Student: The target is an anaerobic benzoate catabolism transcriptional regulator from Bacillota, possibly one domain of it: MLDLYTMGERIRQAREDMGYTRETFSEMANITPRFCYDIESGKKGVSIDTLKNICEALNLSADHLLDLKPLDTDAYDYTIFHVLMEQCPNSYRDGLYRVMSAYVQSVSEALKKEGS

The starting nanobody, numbered sequentially like the target, is: QVQLQESGGGLVQAGGSLRLSCAASGGDVLLGWSGWFRQAPGKEREFVAASIAIKGRTYYADSVRGRFTISRDNAKNTVYLEMNSLKPEDTAVYYCAADEKRRDLDNRHKRLRFWGQGTQVTVSS

Predicted complex (target, then binder):
């Protein structure tokens, strides 16, 4: 069951973060300001078309609004790589890629030798 | 690397017009959310206008509707803000912002990744 209260609060917070008035945001979502209030307060859900408009206006993921949990439990590995990439200046990221590729290639070649 | 560069700001008398440009380099970042914010001294940054999605649907803050026009030239990777009937209350630093990717709120990242450095618009009475 979709938690309309949590979804509405997430929409309201995102709207305020973008600096939209309720009136402007309602136009973007193709809804009335009264319906916008009902959505943000958790009184009403939204159609798929309205959800799409909301996500586009707020630059927000639909998975976040629908409270969908990640399916993959290996987030630790991806989180580490993400953190490292963010710490690396943009102009040096090709070098980081090359270092990672070279390491994986070396491991692959070592495993082919089978320790003979 | 993506960069946004604004131009076209300046000093103009009330009732006058200006055209701001925001050129993007380093990627096709204008095809999602692209648009303009402004910040007057001592005030919070506020939304002005947006061109959203591949079709470039346009939206405006109430304070500028009918006076400002946003447009996008995909061949030049540029978004424009044509400002007419300018008022002294339009005086602000105008920022271009864009992102073609939607972001998860819980990730604490900025809603829009790319921002210009701003261009001053001053409207004298």
């Amino acid at each position: 069951m979709l938690d309309l209260y949590t979804m509405g609060e997430r929409i309201r917070q995102a709207r305020e973060d973008m600096g939209y008035t309720r009136e402007t945001f309602s136009e973007m979502a193709n809804i009335t300001p009264r319906f916008c209030y009902d959505i943000e307060s958790g009184k009403k859900g939204v159609s798929i078309d309205t959800l799409k408009n909301i996500c586009e206006a707020l630059n927000l993921s639909a998975d976040h609004l629908l409270d969908l949990k990640p399916l993959d439990t290996d987030a630790y590995d991806y989180t580490i790589f993400h953190v490292l990439m963010e710490q690396c200046p943009n102009s040096y990221r090709d070098g980081l890629y090359r270092v990672m590729s070279a390491y994986v290639q070396s491991v692959s070649e070592a495993l082919k030798k089978e320790g003979s | 690397q993506v960069q946004l560069q604004e131009s076209g700001g300046g000093l103009v008398q009330a009732g006058g017009s200006l055209r701001l440009s925001c050129a993007a380099s380093g990627g096709d970042v204008l095809l999602g959310w692209s648009g303009w914010f402004r910040q007057a001294p001592g005030k919070e940054r506020e939304f002005v206008a947006a061109s959203i999605a591949i079709k470039g649907r346009t939206y405006y803050a109430d304070s500028v509707r009918g006076r400002f026009t946003i447009s996008r030239d995909n061949a030049k990777n540029t978004v424009y803000l044509e400002m007419n009937s300018l008022k002294p209350e339009d005086t602000a630093v105008y920022y271009c912002a864009a992102d073609e990717k939607r972001r998860d709120l819980d990730n604490r990242h900025k809603r829009l990744r790319f921002w210009g450095q701003g261009t001053q618009v001053t409207v004298s009475s």

Tutor: All structures here are predicted, and each effect comes from comparing computed scores for the interface, not from measurement.

Student: The first candidate changes alanine 50 to glycine in the binder's CDR2. Ala50 has no consistent contact with the target. What happens?

Tutor: It is a poorer predicted binder, with no reliable pose. Contacts don't explain this, though glycine may loosen the local backbone.

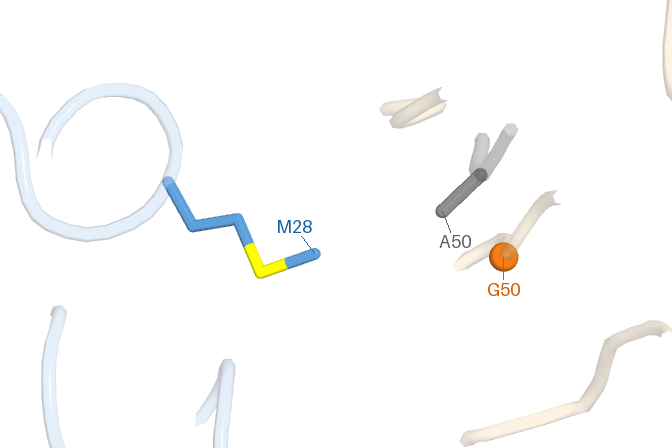
Alanine 50 to glycine near target Met28, with the old side chain gray, the new one orange and target residues blue. In every panel, a dashed line is a polar contact in that particular model; the discussion ignores those that don't recur across predictions.

Student: What about aspartate 104 to glycine in CDR3? The aspartate rests against the target's His64.

Tutor: Predicted affinity decreases sharply, and the binder's placement becomes uncertain. Glycine removes that contact and may make the loop too flexible.

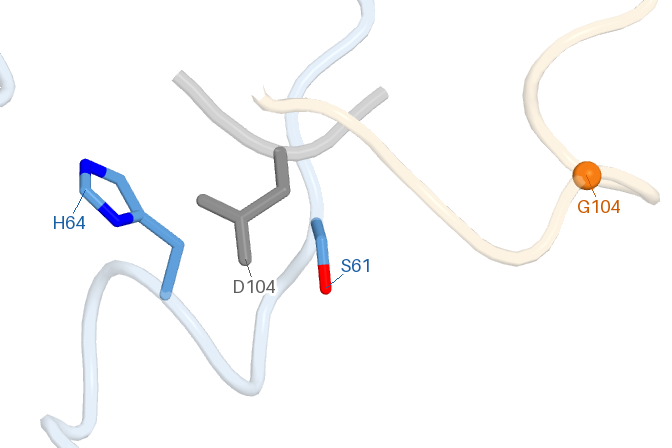
Aspartate 104 to glycine, overlaid on the parent's pose, with target Ser61 and His64.

Student: Next come arginine 57 to threonine in CDR2 and arginine 111 to leucine in CDR3. Arg57 forms a salt bridge with target Glu56. Arg111 forms one with target Asp17, touches Met18 and Leu58, and hydrogen-bonds to Asn59 through its backbone.

Tutor: This candidate scores above the parent and replaces it. Thr57 makes no lasting contact, while Leu111 lies against target Ala14 and Met18 and keeps the backbone bond. Elsewhere, binder Arg102 takes over the bridge to target Glu56, binder Asp104 bonds to target Ser61, and binder Trp33 touches target Asn59. Leucine plausibly suits that nonpolar patch, but neither edit can be credited alone.

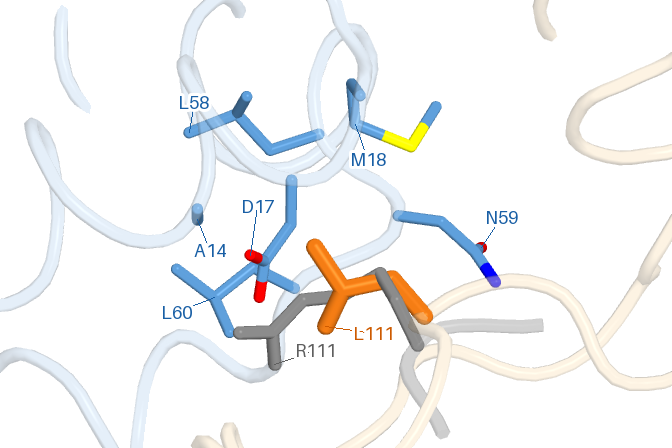
Arginine 111 to leucine, with target Ala14, Asp17, Met18 and Asn59.

Student: On this new parent, how does tyrosine 59 to alanine fare? This CDR2 ring lies against target Glu27 and Met28.

Tutor: The predicted effect is strongly negative, and no dependable pose emerges. A methyl group probably cannot cover the helix surface as the ring does.

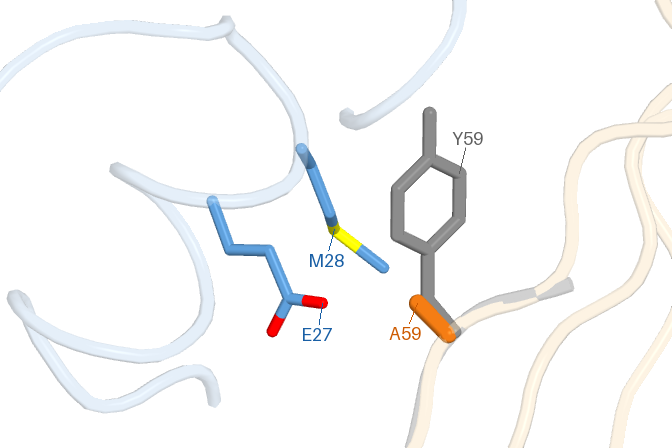
Tyrosine 59 to alanine, overlaid on the parent's pose, with target Glu27 and Met28.

Student: And tyrosine 59 to tryptophan, at that same contact?

Tutor: It scores about level with the parent, which stays. Trp59 keeps target Met28 and trades Glu27 for Glu56 and Ala57, while binder Lys55 gains a salt bridge to target Glu56. Another aromatic ring seems to be an adequate substitute.

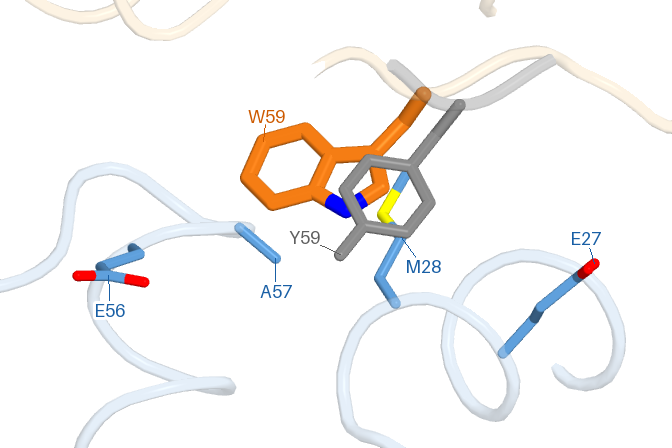
Tyrosine 59 to tryptophan, with target Glu27, Met28, Glu56 and Ala57.

Student: Then what does tyrosine 59 to methionine do there?

Tutor: It falls far below the parent by the score, without a trustworthy pose. Taken with alanine and tryptophan, this suggests the site needs a broad, flat ring, and that hydrophobicity alone is insufficient.

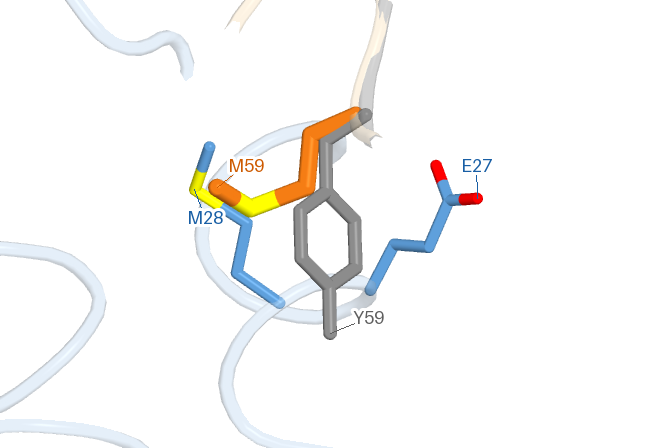
Tyrosine 59 to methionine, overlaid on the parent's pose, with target Glu27 and Met28.

Student: In CDR3, Asp99 only grazes target Asn59. What follows from aspartate 99 to serine?

Tutor: The result is a much poorer predicted binder with no settled pose. So faint a contact hardly explains it; perhaps the carboxylate helps shape the loop.

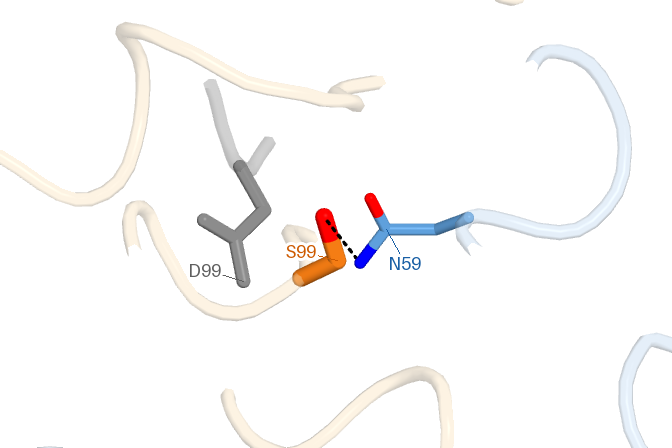
Aspartate 99 to serine, with target Asn59.

Student: How about leucine 111 to tryptophan? The leucine meets target Ala14 and Met18, with its backbone bonded to Asn59.

Tutor: Predicted affinity decreases. Trp111 keeps those contacts, adds target Asp17 and Leu60, and hydrogen-bonds to Asp17; binder Leu105 also reaches that Leu60. However, binder Arg102 loses its bridge to target Glu56, and binder Asp104 its bond to target Ser61. The bulky ring may shift the loop, so local gains carry a cost elsewhere.

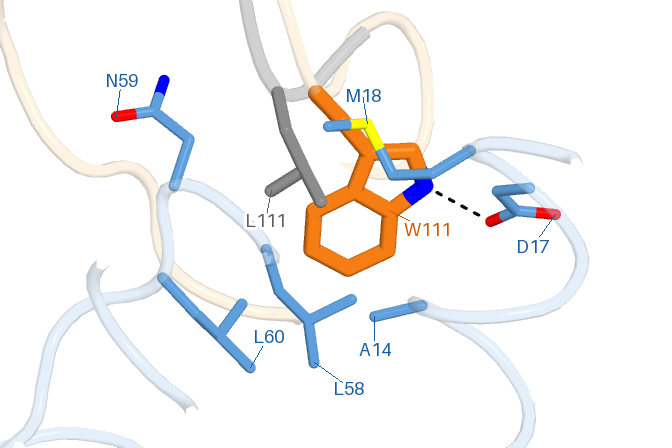
Leucine 111 to tryptophan, with target Ala14, Asp17, Met18 and Leu60.

Student: Another candidate combines lysine 101 to arginine with arginine 102 to isoleucine, both in CDR3. Lys101's backbone bonds to target Asn59. Arg102 lies along target Cys55, Asn59 and Leu60 and pairs with Glu56.

Tutor: The pair is markedly inferior by the score, and its pose is unresolved. Isoleucine cannot form the salt bridge, a plausible cause, but the two edits aren't separated.

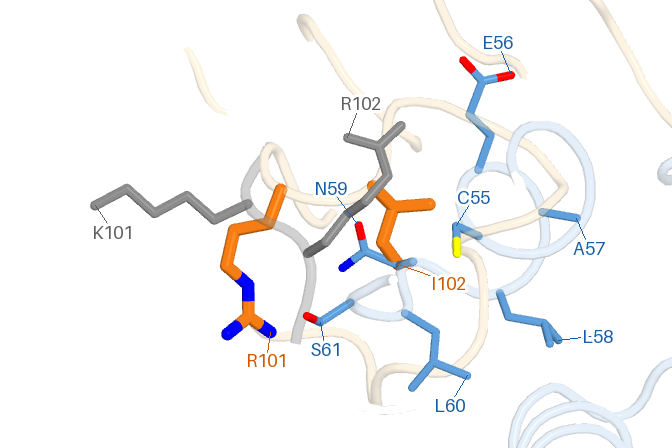
Lysine 101 to arginine and arginine 102 to isoleucine, overlaid on the parent's pose, with target Cys55, Glu56, Asn59 and Leu60.

Student: Suppose tyrosine 59 to arginine comes with aspartate 99 to serine? The tyrosine covers target Glu27 and Met28, and the aspartate brushes target Asn59.

Tutor: That scores far below the parent and gives no convincing pose. The serine edit causes a large drop by itself, so we learn little about arginine here.

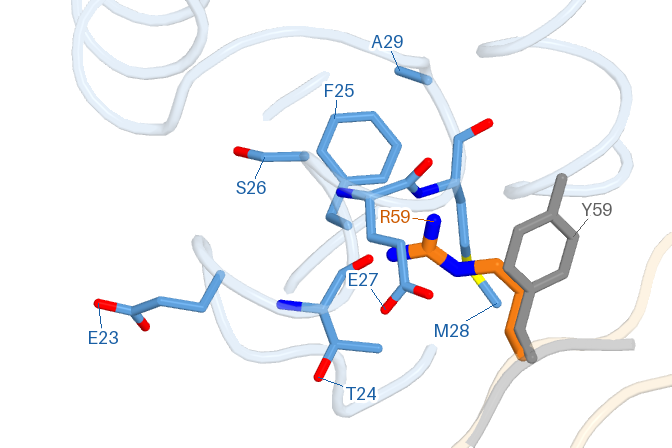
Tyrosine 59 to arginine, overlaid on the parent's pose, with the target stretch including Glu27 and Met28.

Student: What of isoleucine 52 to tyrosine with aspartate 104 to glutamate? Ile52, in CDR2, touches target Glu56, while Asp104 bonds to target Ser61 and leans on His64.

Tutor: The predicted effect is negative and large, leaving the pose in doubt. Both side chains grow, so crowding or a misplaced carboxylate could be responsible; either edit might account for it.

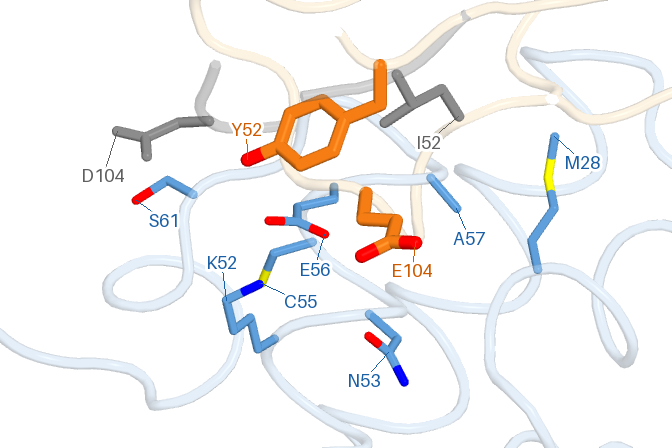
Isoleucine 52 to tyrosine and aspartate 104 to glutamate, overlaid on the parent's pose, with target Glu56 and Ser61.

Student: And alanine 50 to tryptophan plus aspartate 99 to isoleucine? The alanine has no regular target partner, and the aspartate just skims target Asn59.

Tutor: Predicted affinity drops steeply, with no credible pose. Tryptophan may not fit, or the loop may miss its aspartate, but the contacts cannot settle it.

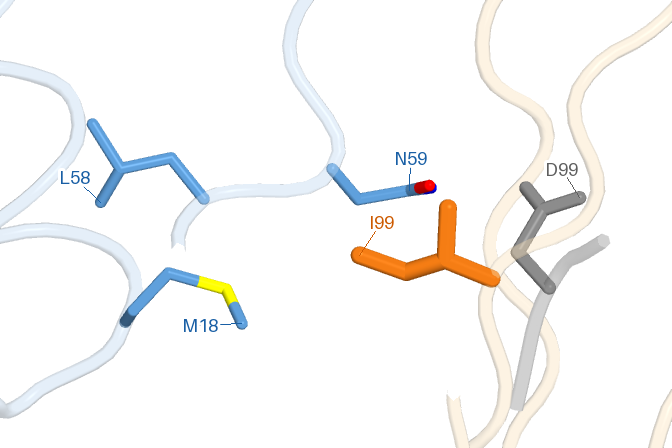
Aspartate 99 to isoleucine, overlaid on the parent's pose, with target Met18, Leu58 and Asn59.

Student: In CDR1, Trp33 touches target Met18 and Asn59 and hydrogen-bonds to Tyr20 and the Ala57 backbone. How does tryptophan 33 to leucine do?

Tutor: It is a far poorer predicted binder and cannot be placed with confidence. Leucine offers less surface and no side-chain hydrogen bond, and both probably matter.

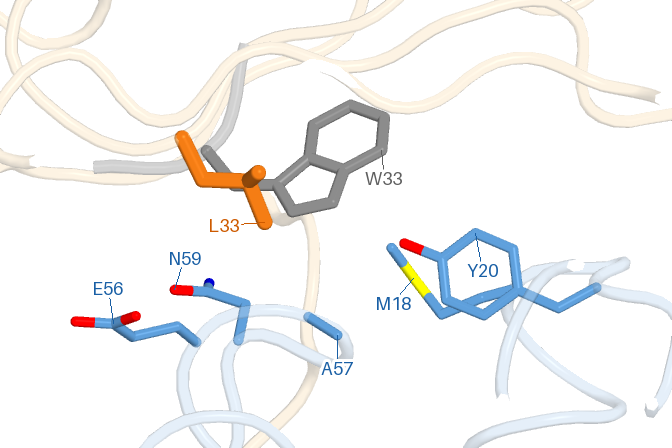
Tryptophan 33 to leucine, overlaid on the parent's pose, with target Met18, Tyr20, Ala57 and Asn59.

Student: Leu112, in CDR3, sits against target Met18 and Asn59. What about leucine 112 to threonine?

Tutor: This scores well below the parent, and no firm pose appears. A smaller, more polar side chain likely covers the methionine poorly.

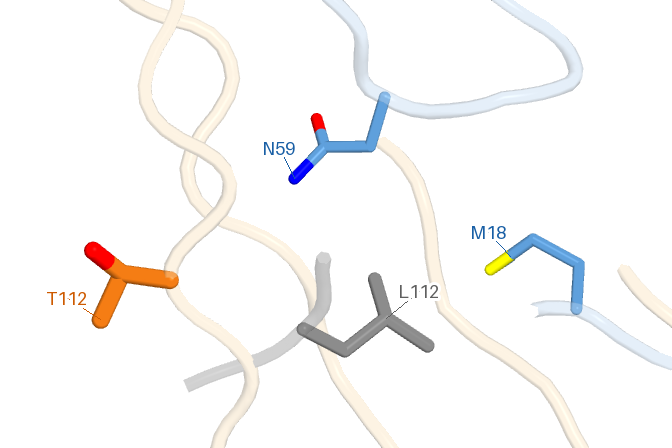
Leucine 112 to threonine, overlaid on the parent's pose, with target Met18 and Asn59.

Student: And leucine 112 to isoleucine, against the same two residues?

Tutor: Predicted affinity increases, making this the new parent. Ile112 keeps both contacts. Binder Asp99 now hydrogen-bonds to target Asn59, and binder Leu111 gains packing and a backbone bond with target Asp17. Threonine is also branched near the backbone, so the benefit probably requires that shape together with nonpolar bulk.

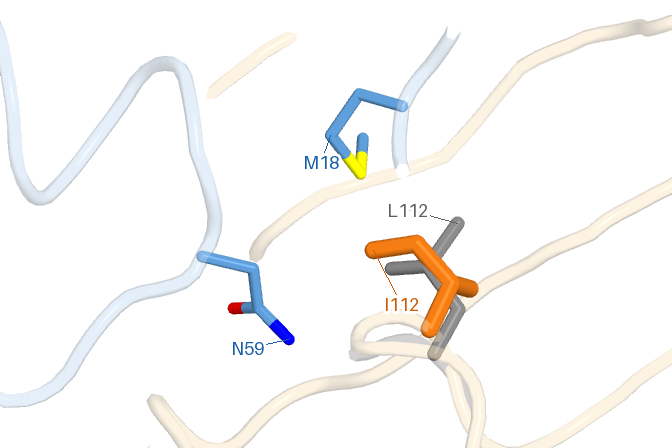
Leucine 112 to isoleucine, with the earlier binder overlaid on the new pose, beside target Met18 and Asn59.

Student: What happens with aspartate 28 to threonine and aspartate 104 to glycine together? Asp28, in CDR1, has no persistent target contact. Asp104 now bonds to target Ser61, touches His64 and forms a salt bridge with Lys69.

Tutor: The candidate is greatly inferior by the score and lacks a reliable pose. Glycine at 104 is enough for a large loss in the starting design, so it is the likelier cause; the threonine's effect is unknown.

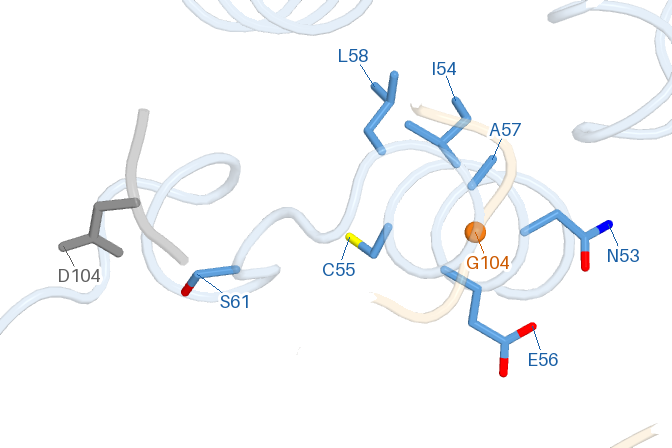
Aspartate 104 to glycine, overlaid on the parent's pose, with target residues including Glu56 and Ser61.

Student: Which design comes out best overall?

Tutor: The one carrying arginine 57 to threonine, arginine 111 to leucine and leucine 112 to isoleucine. It is a far better predicted binder than the start, with moderate confidence in its interface.

Its sequence is: QVQLQESGGGLVQAGGSLRLSCAASGGDVLLGWSGWFRQAPGKEREFVAASIAIKGTTYYADSVRGRFTISRDNAKNTVYLEMNSLKPEDTAVYYCAADEKRRDLDNRHKLIRFWGQGTQVTVSS

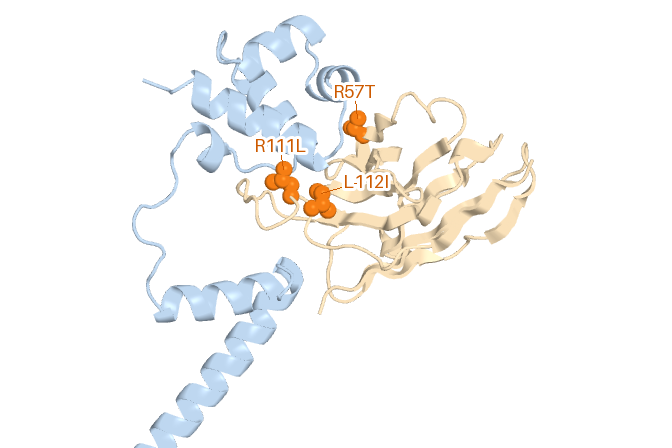
The final complex, target pale blue and binder pale orange, with side chains that differ from the start as orange spheres.

Student: So what does this target want from a binder?

Tutor: The predictions favor nonpolar cover for target Met18, from binder Trp33, Phe37, Leu111 and Ile112, and an aromatic ring at binder position 59 against target Met28. They also favor a CDR3 held along target Asn59 and Ser61 by backbone bonds, with binder Asp99 bonding to that asparagine. Charges complete the modelled fit: binder Arg102 meets target Glu56, and binder Asp104 meets target Ser61, His64 and Lys69.

They argue against glycine at binder positions 50 and 104, serine at 99, leucine at 33, alanine or methionine at 59, tryptophan at 111 and threonine at 112.